Q: The target is the divalent-cation tolerance protein CutA from Actinomycetes, and the binder is a nanobody.

Target: MTAENVVVTTTTDSEDAARSLAAGAIEARLGACAQVLGPVTSVYRWEGAVQTEPEWRVEIKTTARRSEELTAHLLEHHTYDTPEVITTPITGGSPAYLSWLAEETR

Starting binder: DVQLVESGGGLVQAGGSLRVSCAASGRTLLITATGWFRQAPGKEREFVAAIRLRTGTTYYADSVKGRFTISRDSAKNTVYLQMNSLKPEDTAVYYCAAASSYKPSDPTVEENYAYWGQGTQVTVSS

Folding the sequences together gives this model.
């Protein structure tokens, strides 16, 4: 079935950019909680060459209802030419946390 | 897998205007930025203008600021360079170039562009 809650994930090239994206999403009430992880090692192929570089990941918990608007917000504020913004369903969780998540993204 | 075709070049008198076009075909979703470069006889190819397609951010060489405008029509996969107040010094072959980038790269560096058109001649008479 369709998940009511989701994690929206994006990646950027500095901790400051990641913190800015996280803060903006929360301040706009488009997410309830955002976590900045990094540096992570990204391995990917681009234009025929394998790249290895540090990046910073932002994970934003929100409701499915807000996820399209959150995605648009992240794209608007992202600097990459081909930004990663992906949505993963939350298939369950502690009830008090999920209730708070829904309240903060109303 | 990306082809670029320039058009719209020609002869124009100083002070006049001309619009050159860059039509993209093939795997156009790969294109993240489009730039214009020019090469006058006996000179090195130089940056003129660029646009990042997702954000719409534009860049201009100092020599053309205020006179040239880069724009796009995403429905037609076409980028335009409107050239106003033309000077004889603007005489050159104008090349369209396209980049496919993950992170923003310097749009003035021609090595950052993977695809190139064959060029269109612009001649400005005095």
């Amino acid at each position: 079935m369709t998940a009511e809650n989701v994690v929206v994930t994006t990646t950027t090239d500095s901790e400051d950019a990641a913190r800015s994206l996280a803060a903006g999403a929360i301040e706009a009430r488009l997410g309830a909680c955002a976590q900045v992880l990094g540096p992570v090692t990204s391995v990917y192929r681009w234009e025929g060459a394998v790249q290895t570089e540090p990046e910073w990941r932002v994970e934003i918990k929100t409701t499915a209802r807000r996820s399209e608007e959150l995605t648009a917000h992240l794209l608007e504020h992202h600097t990459y030419d081909t930004p990663e913004v992906i949505t993963t369903p939350i298939t369950g969780g502690s009830p008090a946390y999920l209730s708070w998540l829904a309240e903060e993204t109303r | 897998d990306v082809q670029l075709v320039e058009s719209g070049g020609g002869l124009v008198q100083a002070g006049g205007s001309l619009r050159v076009s860059c039509a993209a075909s093939g795997r156009t979703l790969l294109i993240t930025a489009t730039g214009w470069f020019r090469q006058a006889p006996g000179k090195e190819r130089e940056f003129v203008a660029a646009i990042r397609l997702r954000t719409g951010t534009t860049y201009y060489a100092d020599s053309v600021k205020g006179r040239f405008t880069i724009s796009r029509d995403s429905a037609k996969n076409t980028v335009y360079l409107q050239m106003n107040s033309l000077k004889p010094e603007d005489t050159a072959v104008y090349y369209c170039a396209a980049a496919s980038s993950y992170k923003p790269s310097d749009p003035t560096v021609e090595e950052n562009y993977a695809y190139w058109g064959q060029g269109t001649q612009v001649t400005v008479s005095s």

What chemical problem does this site pose?

A: It mixes acidic side chains, aromatic rings and exposed backbone, so a binder must replace the water around polar groups while fitting against the rings. Counting sequentially along each chain, the target offers Y44, W46, E53 and E55 on strands, L75 on a helix, and D13, E47 and H78 through P83 in loops. The binder meets them with T32 in CDR1, R52 and R54 in CDR2, and S100 through P104 in CDR3. All structures and binding changes here are a model's predictions, not measurements.

Q: With the starting binder as the current lead, what does R54E do?

A: The mutant is less likely to bind, by the model. The binder's R54 hydrogen-bonds to the backbone of target L75, H78 and Y80 and rests against P83. With glutamate, the model finds no reliable placement for the binder. Arginine can donate hydrogen bonds to backbone carbonyls, whereas a carboxylate would probably repel them.

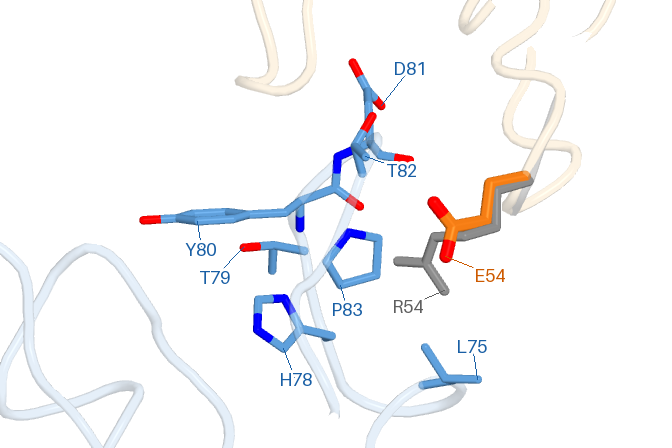
R54E overlaid on the lead's pose near L75, H78 and Y80, with the old side chain gray, the new one orange and target residues blue. In every panel, a dashed line is a polar contact in that particular model; only those that persist from model to model count as bonds in the text.

Q: What about R52L/Y102W?

A: The calculation disfavors it, and the pose becomes uncertain. Leucine cannot keep R52's salt bridge to target D81. Tryptophan is bulkier than Y102, which lies against the target's Y44, W46 and Y80, and lacks its hydroxyl for bonding to E55. Either mutation could be responsible.

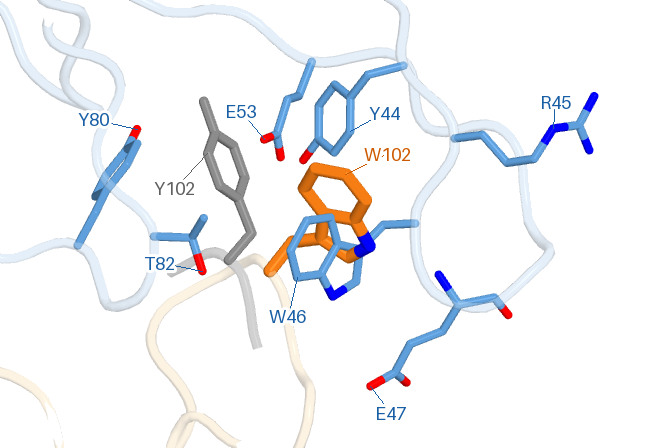
Y102W overlaid on the lead's pose near target Y44, W46 and Y80.

Q: And R52K?

A: It outperforms by a wide margin in silico and becomes the current lead. Lysine keeps the salt bridge to target D81. Meanwhile, the binder's S101 settles against D81, and S105 gains backbone and side-chain hydrogen bonds to it. The smaller charged tip may leave CDR3 room to close around the aspartate.

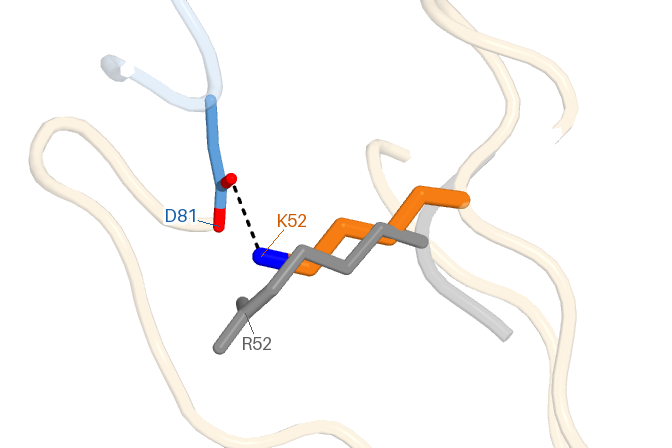
R52K beside target D81.

Q: How does T32H/P104Q fare?

A: It underperforms the current lead in silico. H32 keeps threonine's contact with target D81 and adds a hydrogen bond to T82. Q104 bonds to the T79 backbone but gives up proline's contact with Y80. Elsewhere, the binder's K103 gains a backbone bond to D81, while S105 loses its side-chain bond there. The new bonds may not repay those losses, though neither mutation can be singled out.

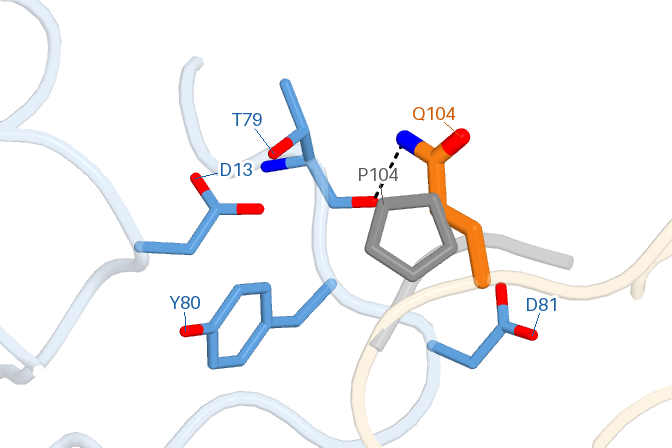
P104Q with target T79, Y80 and D81.

Q: What happens with S105N?

A: The calculation strongly disfavors it and yields no dependable pose. The binder's S105 holds target D81 through both backbone and hydroxyl. Asparagine can also donate hydrogen bonds, but its larger amide probably fits poorly in this crowded spot.

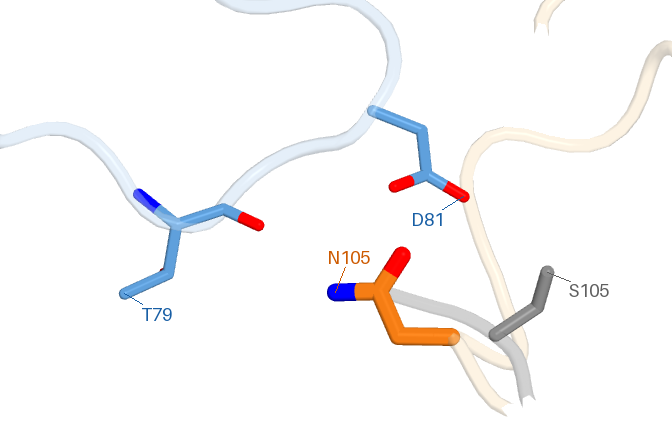
S105N overlaid on the lead's pose near target T79 and D81.

Q: And S101G?

A: By the model, this mutant is less likely to bind. Glycine keeps the backbone bond to target T82 but loses serine's hydrogen bond and close contact with D81. The binder's S105 also loses its backbone bond to D81, suggesting that S101 helps steady this loop.

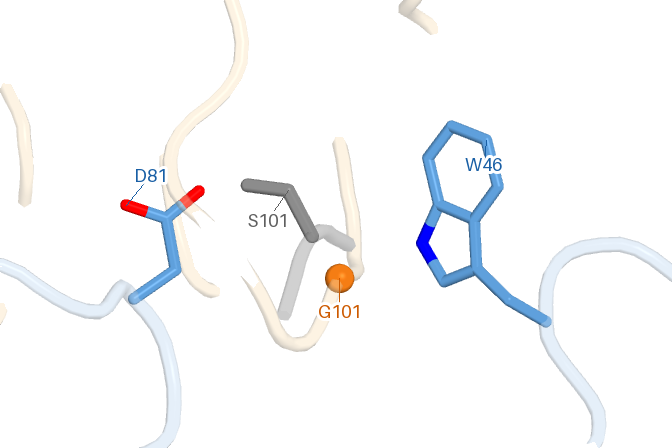
S101G with target W46 and D81.

Q: What does T32K/P104R do?

A: It badly underperforms in silico, with no trustworthy placement. In the lead, T32 touches target D81, and P104 rests on T79 and Y80. Long cations might crowd the interface, or losing proline might loosen CDR3, but the pair cannot show which mutation matters.

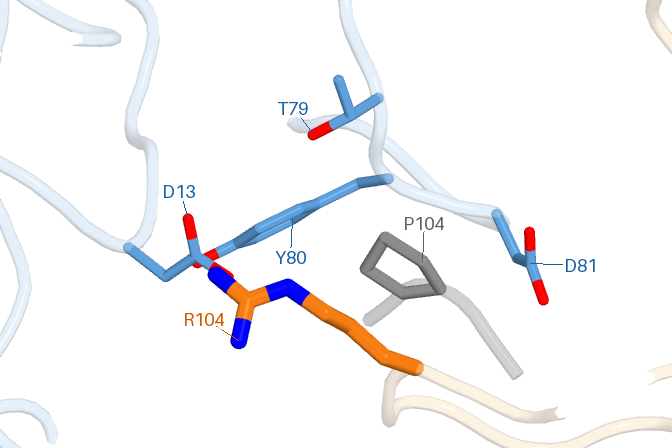
P104R overlaid on the lead's pose near target D13, T79 and Y80.

Q: How about Y102R/A114R?

A: The calculation favors it, so both mutations enter the current lead. Like tyrosine, R102 lies against target Y44, W46 and Y80 and bonds backbone to backbone with D81 and T82. It also hydrogen-bonds to Y44 and forms salt bridges with E53 and E55, where tyrosine offered E55 a neutral hydrogen bond. Arginine's flat, charged end plausibly suits a pocket of rings and acids. Farther along CDR3, R114 forms a salt bridge with target E47, where alanine had no lasting contact. Both may contribute.

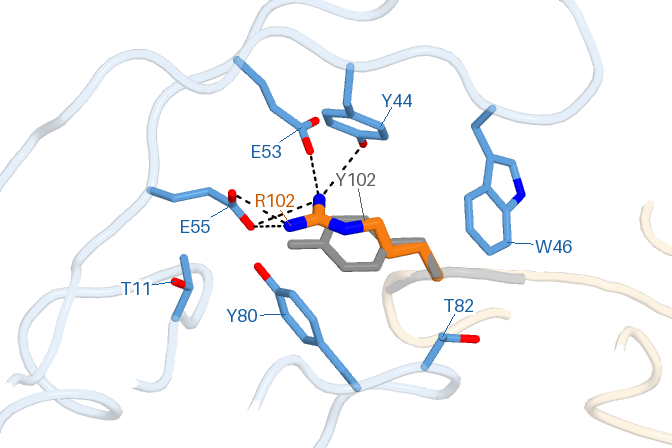
Y102R among target Y44, W46, E53 and E55.

Q: What does S101G do in this lead?

A: The mutant is much less likely to bind, by the model. The backbone bond to target T82 survives, but serine's contacts with D81 disappear, as does the side-chain bond from the binder's S105 to D81. This lead seems to rely on the serines holding that aspartate together.

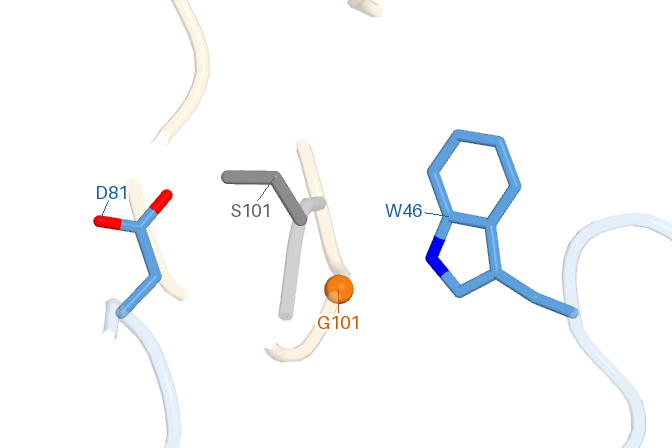
S101G near target W46 and D81.

Q: And R54N?

A: It is heavily disfavored by the calculation. N54 only grazes target Y80 and D81, losing arginine's bonds to the L75, H78 and Y80 backbone and its contact with P83. Together with R54E, this suggests the position needs a long hydrogen-bond donor.

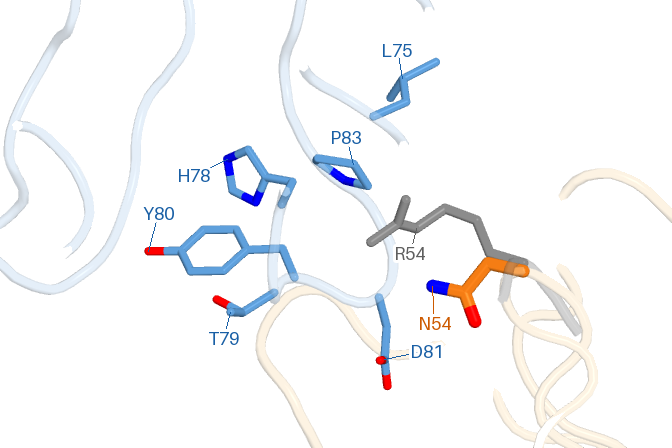
R54N near target L75, H78, Y80 and P83.

Q: What about P104R alone?

A: It outperforms in silico and is carried into the current lead. R104 gives up proline's contact with target Y80, but keeps touching T79, hydrogen-bonds to it and reaches D13 for a salt bridge. The binder's K103 gains a backbone bond to D81. Some contacts lapse: binder S100 with target W46, R102 with Y80, and K103's close fit against E53. Pairing with D13 probably outweighs them. The earlier T32K/P104R result may therefore reflect T32K, although that lead also differed.

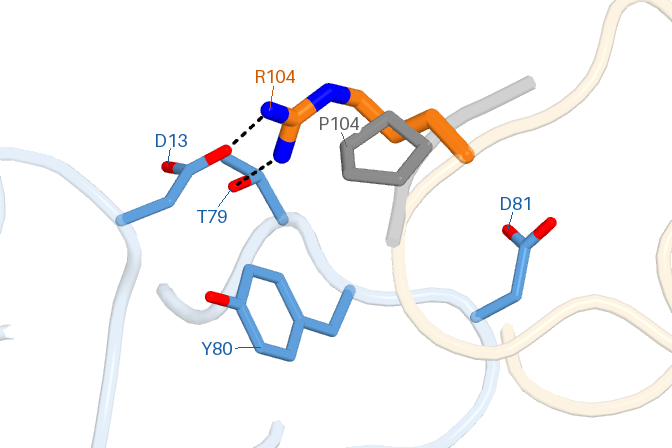
P104R with target D13, T79 and Y80.

Q: How does K103S fare?

A: The model rates it far less likely to bind and cannot settle on a pose. The binder's K103 lies along target D13 and Y80, forms a salt bridge with E53 and bonds to the D81 backbone. Serine has neither the length nor the charge to replace that side chain, which likely explains the drop.

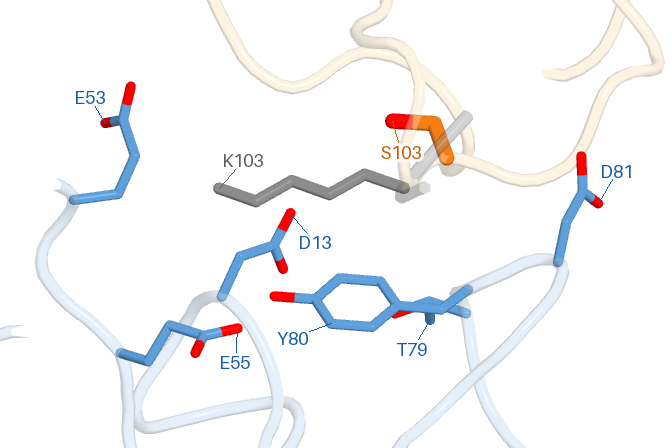
K103S overlaid on the lead's pose near target D13, E53 and Y80.

Q: And R114Q?

A: The calculation shows little difference, so R114 stays. In this lead, arginine simply touches target E47, and glutamine hydrogen-bonds to it instead. A positive charge appears dispensable here.

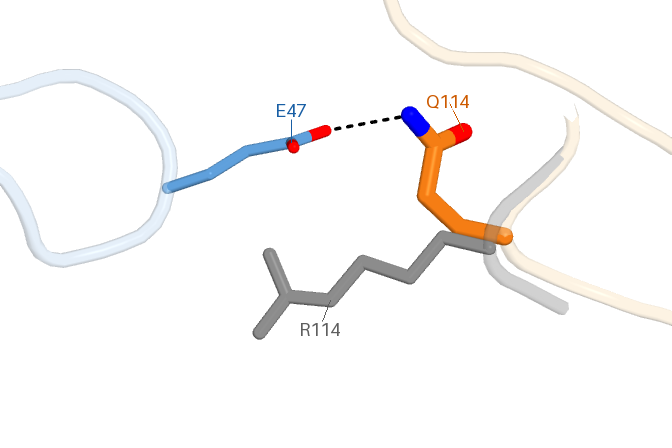
R114Q beside target E47.

Q: What does L30I/S101G do?

A: It roughly matches the current lead in silico and is not kept. Neither leucine nor isoleucine at CDR1 position 30 has a lasting target contact. G101 again loses serine's contacts with target D81 and keeps the backbone bond to T82, while the binder's S100 regains its bond to W46. That might compensate, or R104 might now make the serine less necessary.

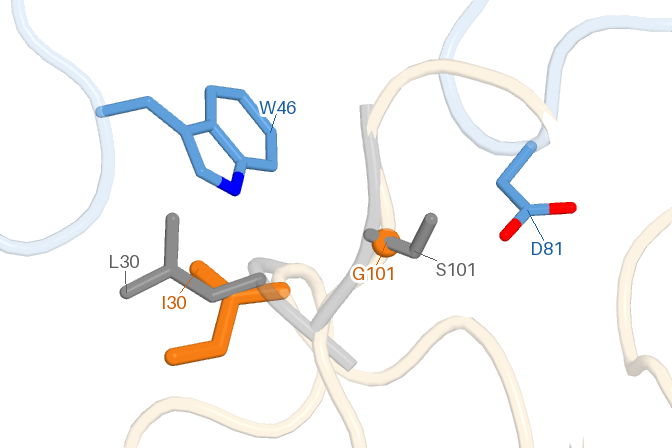
L30I/S101G with target W46 and D81.

Q: And L29V/S101G?

A: By the model, it is about as likely to bind, and the lead stands. CDR1 position 29 makes no stable target contact before or after. G101 shows the same loss at D81, this time without the regained W46 bond. That points toward the R104-bearing lead tolerating glycine, though the contacts do not show why.

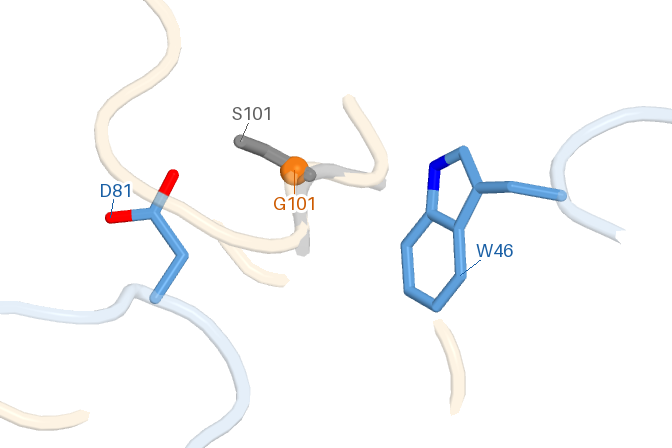
S101G alongside target W46 and D81.

Q: What happens with K103Y?

A: The mutant underperforms in silico. Tyrosine keeps the contacts with target D13 and Y80 and the backbone bond to D81, touches E53 and hydrogen-bonds to E55. However, lysine's salt bridge to E53 is gone, and the binder's R102 loses its own as well. Considering serine too, bulk seems to preserve the pose, while charge adds something a ring cannot.

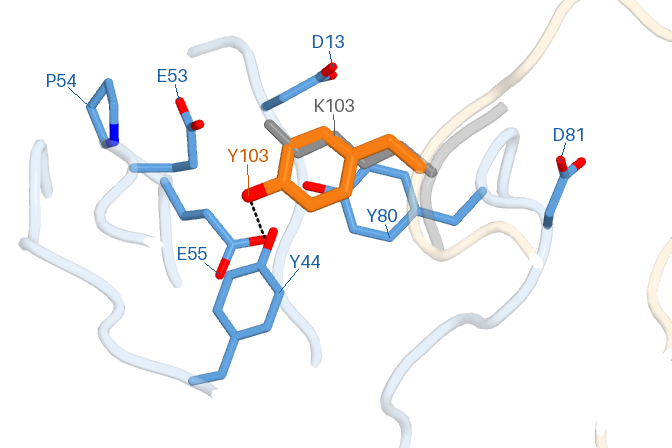
K103Y among target D13, E53, E55 and Y80.

Q: How about L29V alone?

A: The calculation is essentially indifferent, and L29 stays. Neither side chain holds a contact with the target. This makes it less plausible that valine was masking a cost of S101G.

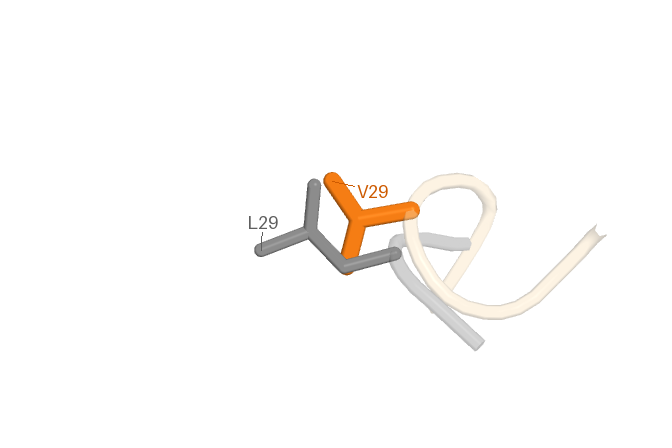
L29V, with no target residue close enough to draw.

Q: And T108A/V109E?

A: It performs about the same in silico and is not adopted. These CDR3 positions have no lasting target contact in either form, which probably explains why even an added negative charge is tolerated.

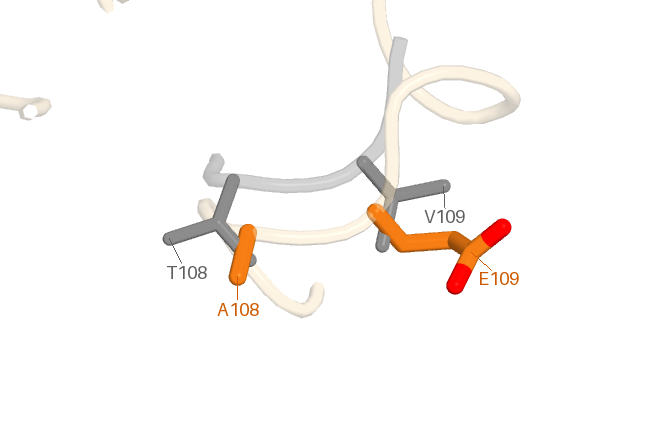
T108A/V109E, with no target residue near enough to show.

Q: Which design is best overall?

A: The one carrying R52K/Y102R/P104R/A114R. By the model, it is far more likely to bind than the start, though its interface is predicted with only moderate confidence.

Its sequence: DVQLVESGGGLVQAGGSLRVSCAASGRTLLITATGWFRQAPGKEREFVAAIKLRTGTTYYADSVKGRFTISRDSAKNTVYLQMNSLKPEDTAVYYCAAASSRKRSDPTVEENYRYWGQGTQVTVSS

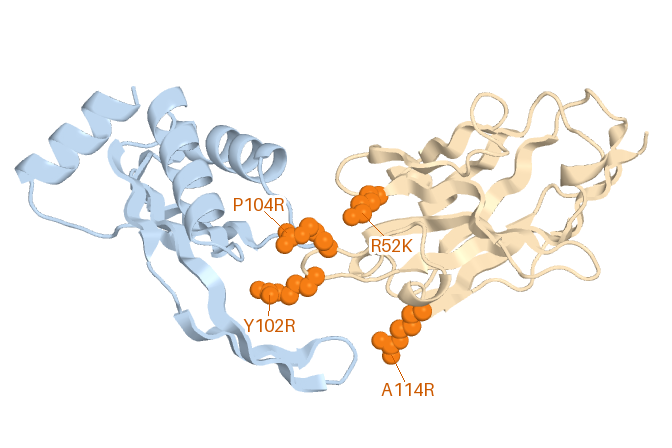
The final complex, with the target pale blue, the binder pale orange and side chains that differ from the start as orange spheres.

Q: What does this target want from a binder?

A: The predictions favor well-placed positive charges and hydrogen-bond donors. In CDR2, that means lysine at 52 for target D81 and arginine at 54 for the backbone around L75, H78 and Y80. In CDR3, they favor lysine at 103 for E53, arginine at 104 for D13 and T79, and a small serine at 105 for D81. Arginine at 102 appears to suit the pocket of Y44, W46, E53 and E55, although it is never introduced alone. Serine at 101 is the safer choice, even if the best design seems to tolerate glycine. Binder positions 29, 30, 108, 109 and 114 accept the changes tried.

The predictions argue against a short or acidic residue at 54, a neutral one at 103 and a larger one at 105. Bulky replacements for T32 and the R52L/Y102W pair also warrant caution, though their individual effects remain unresolved.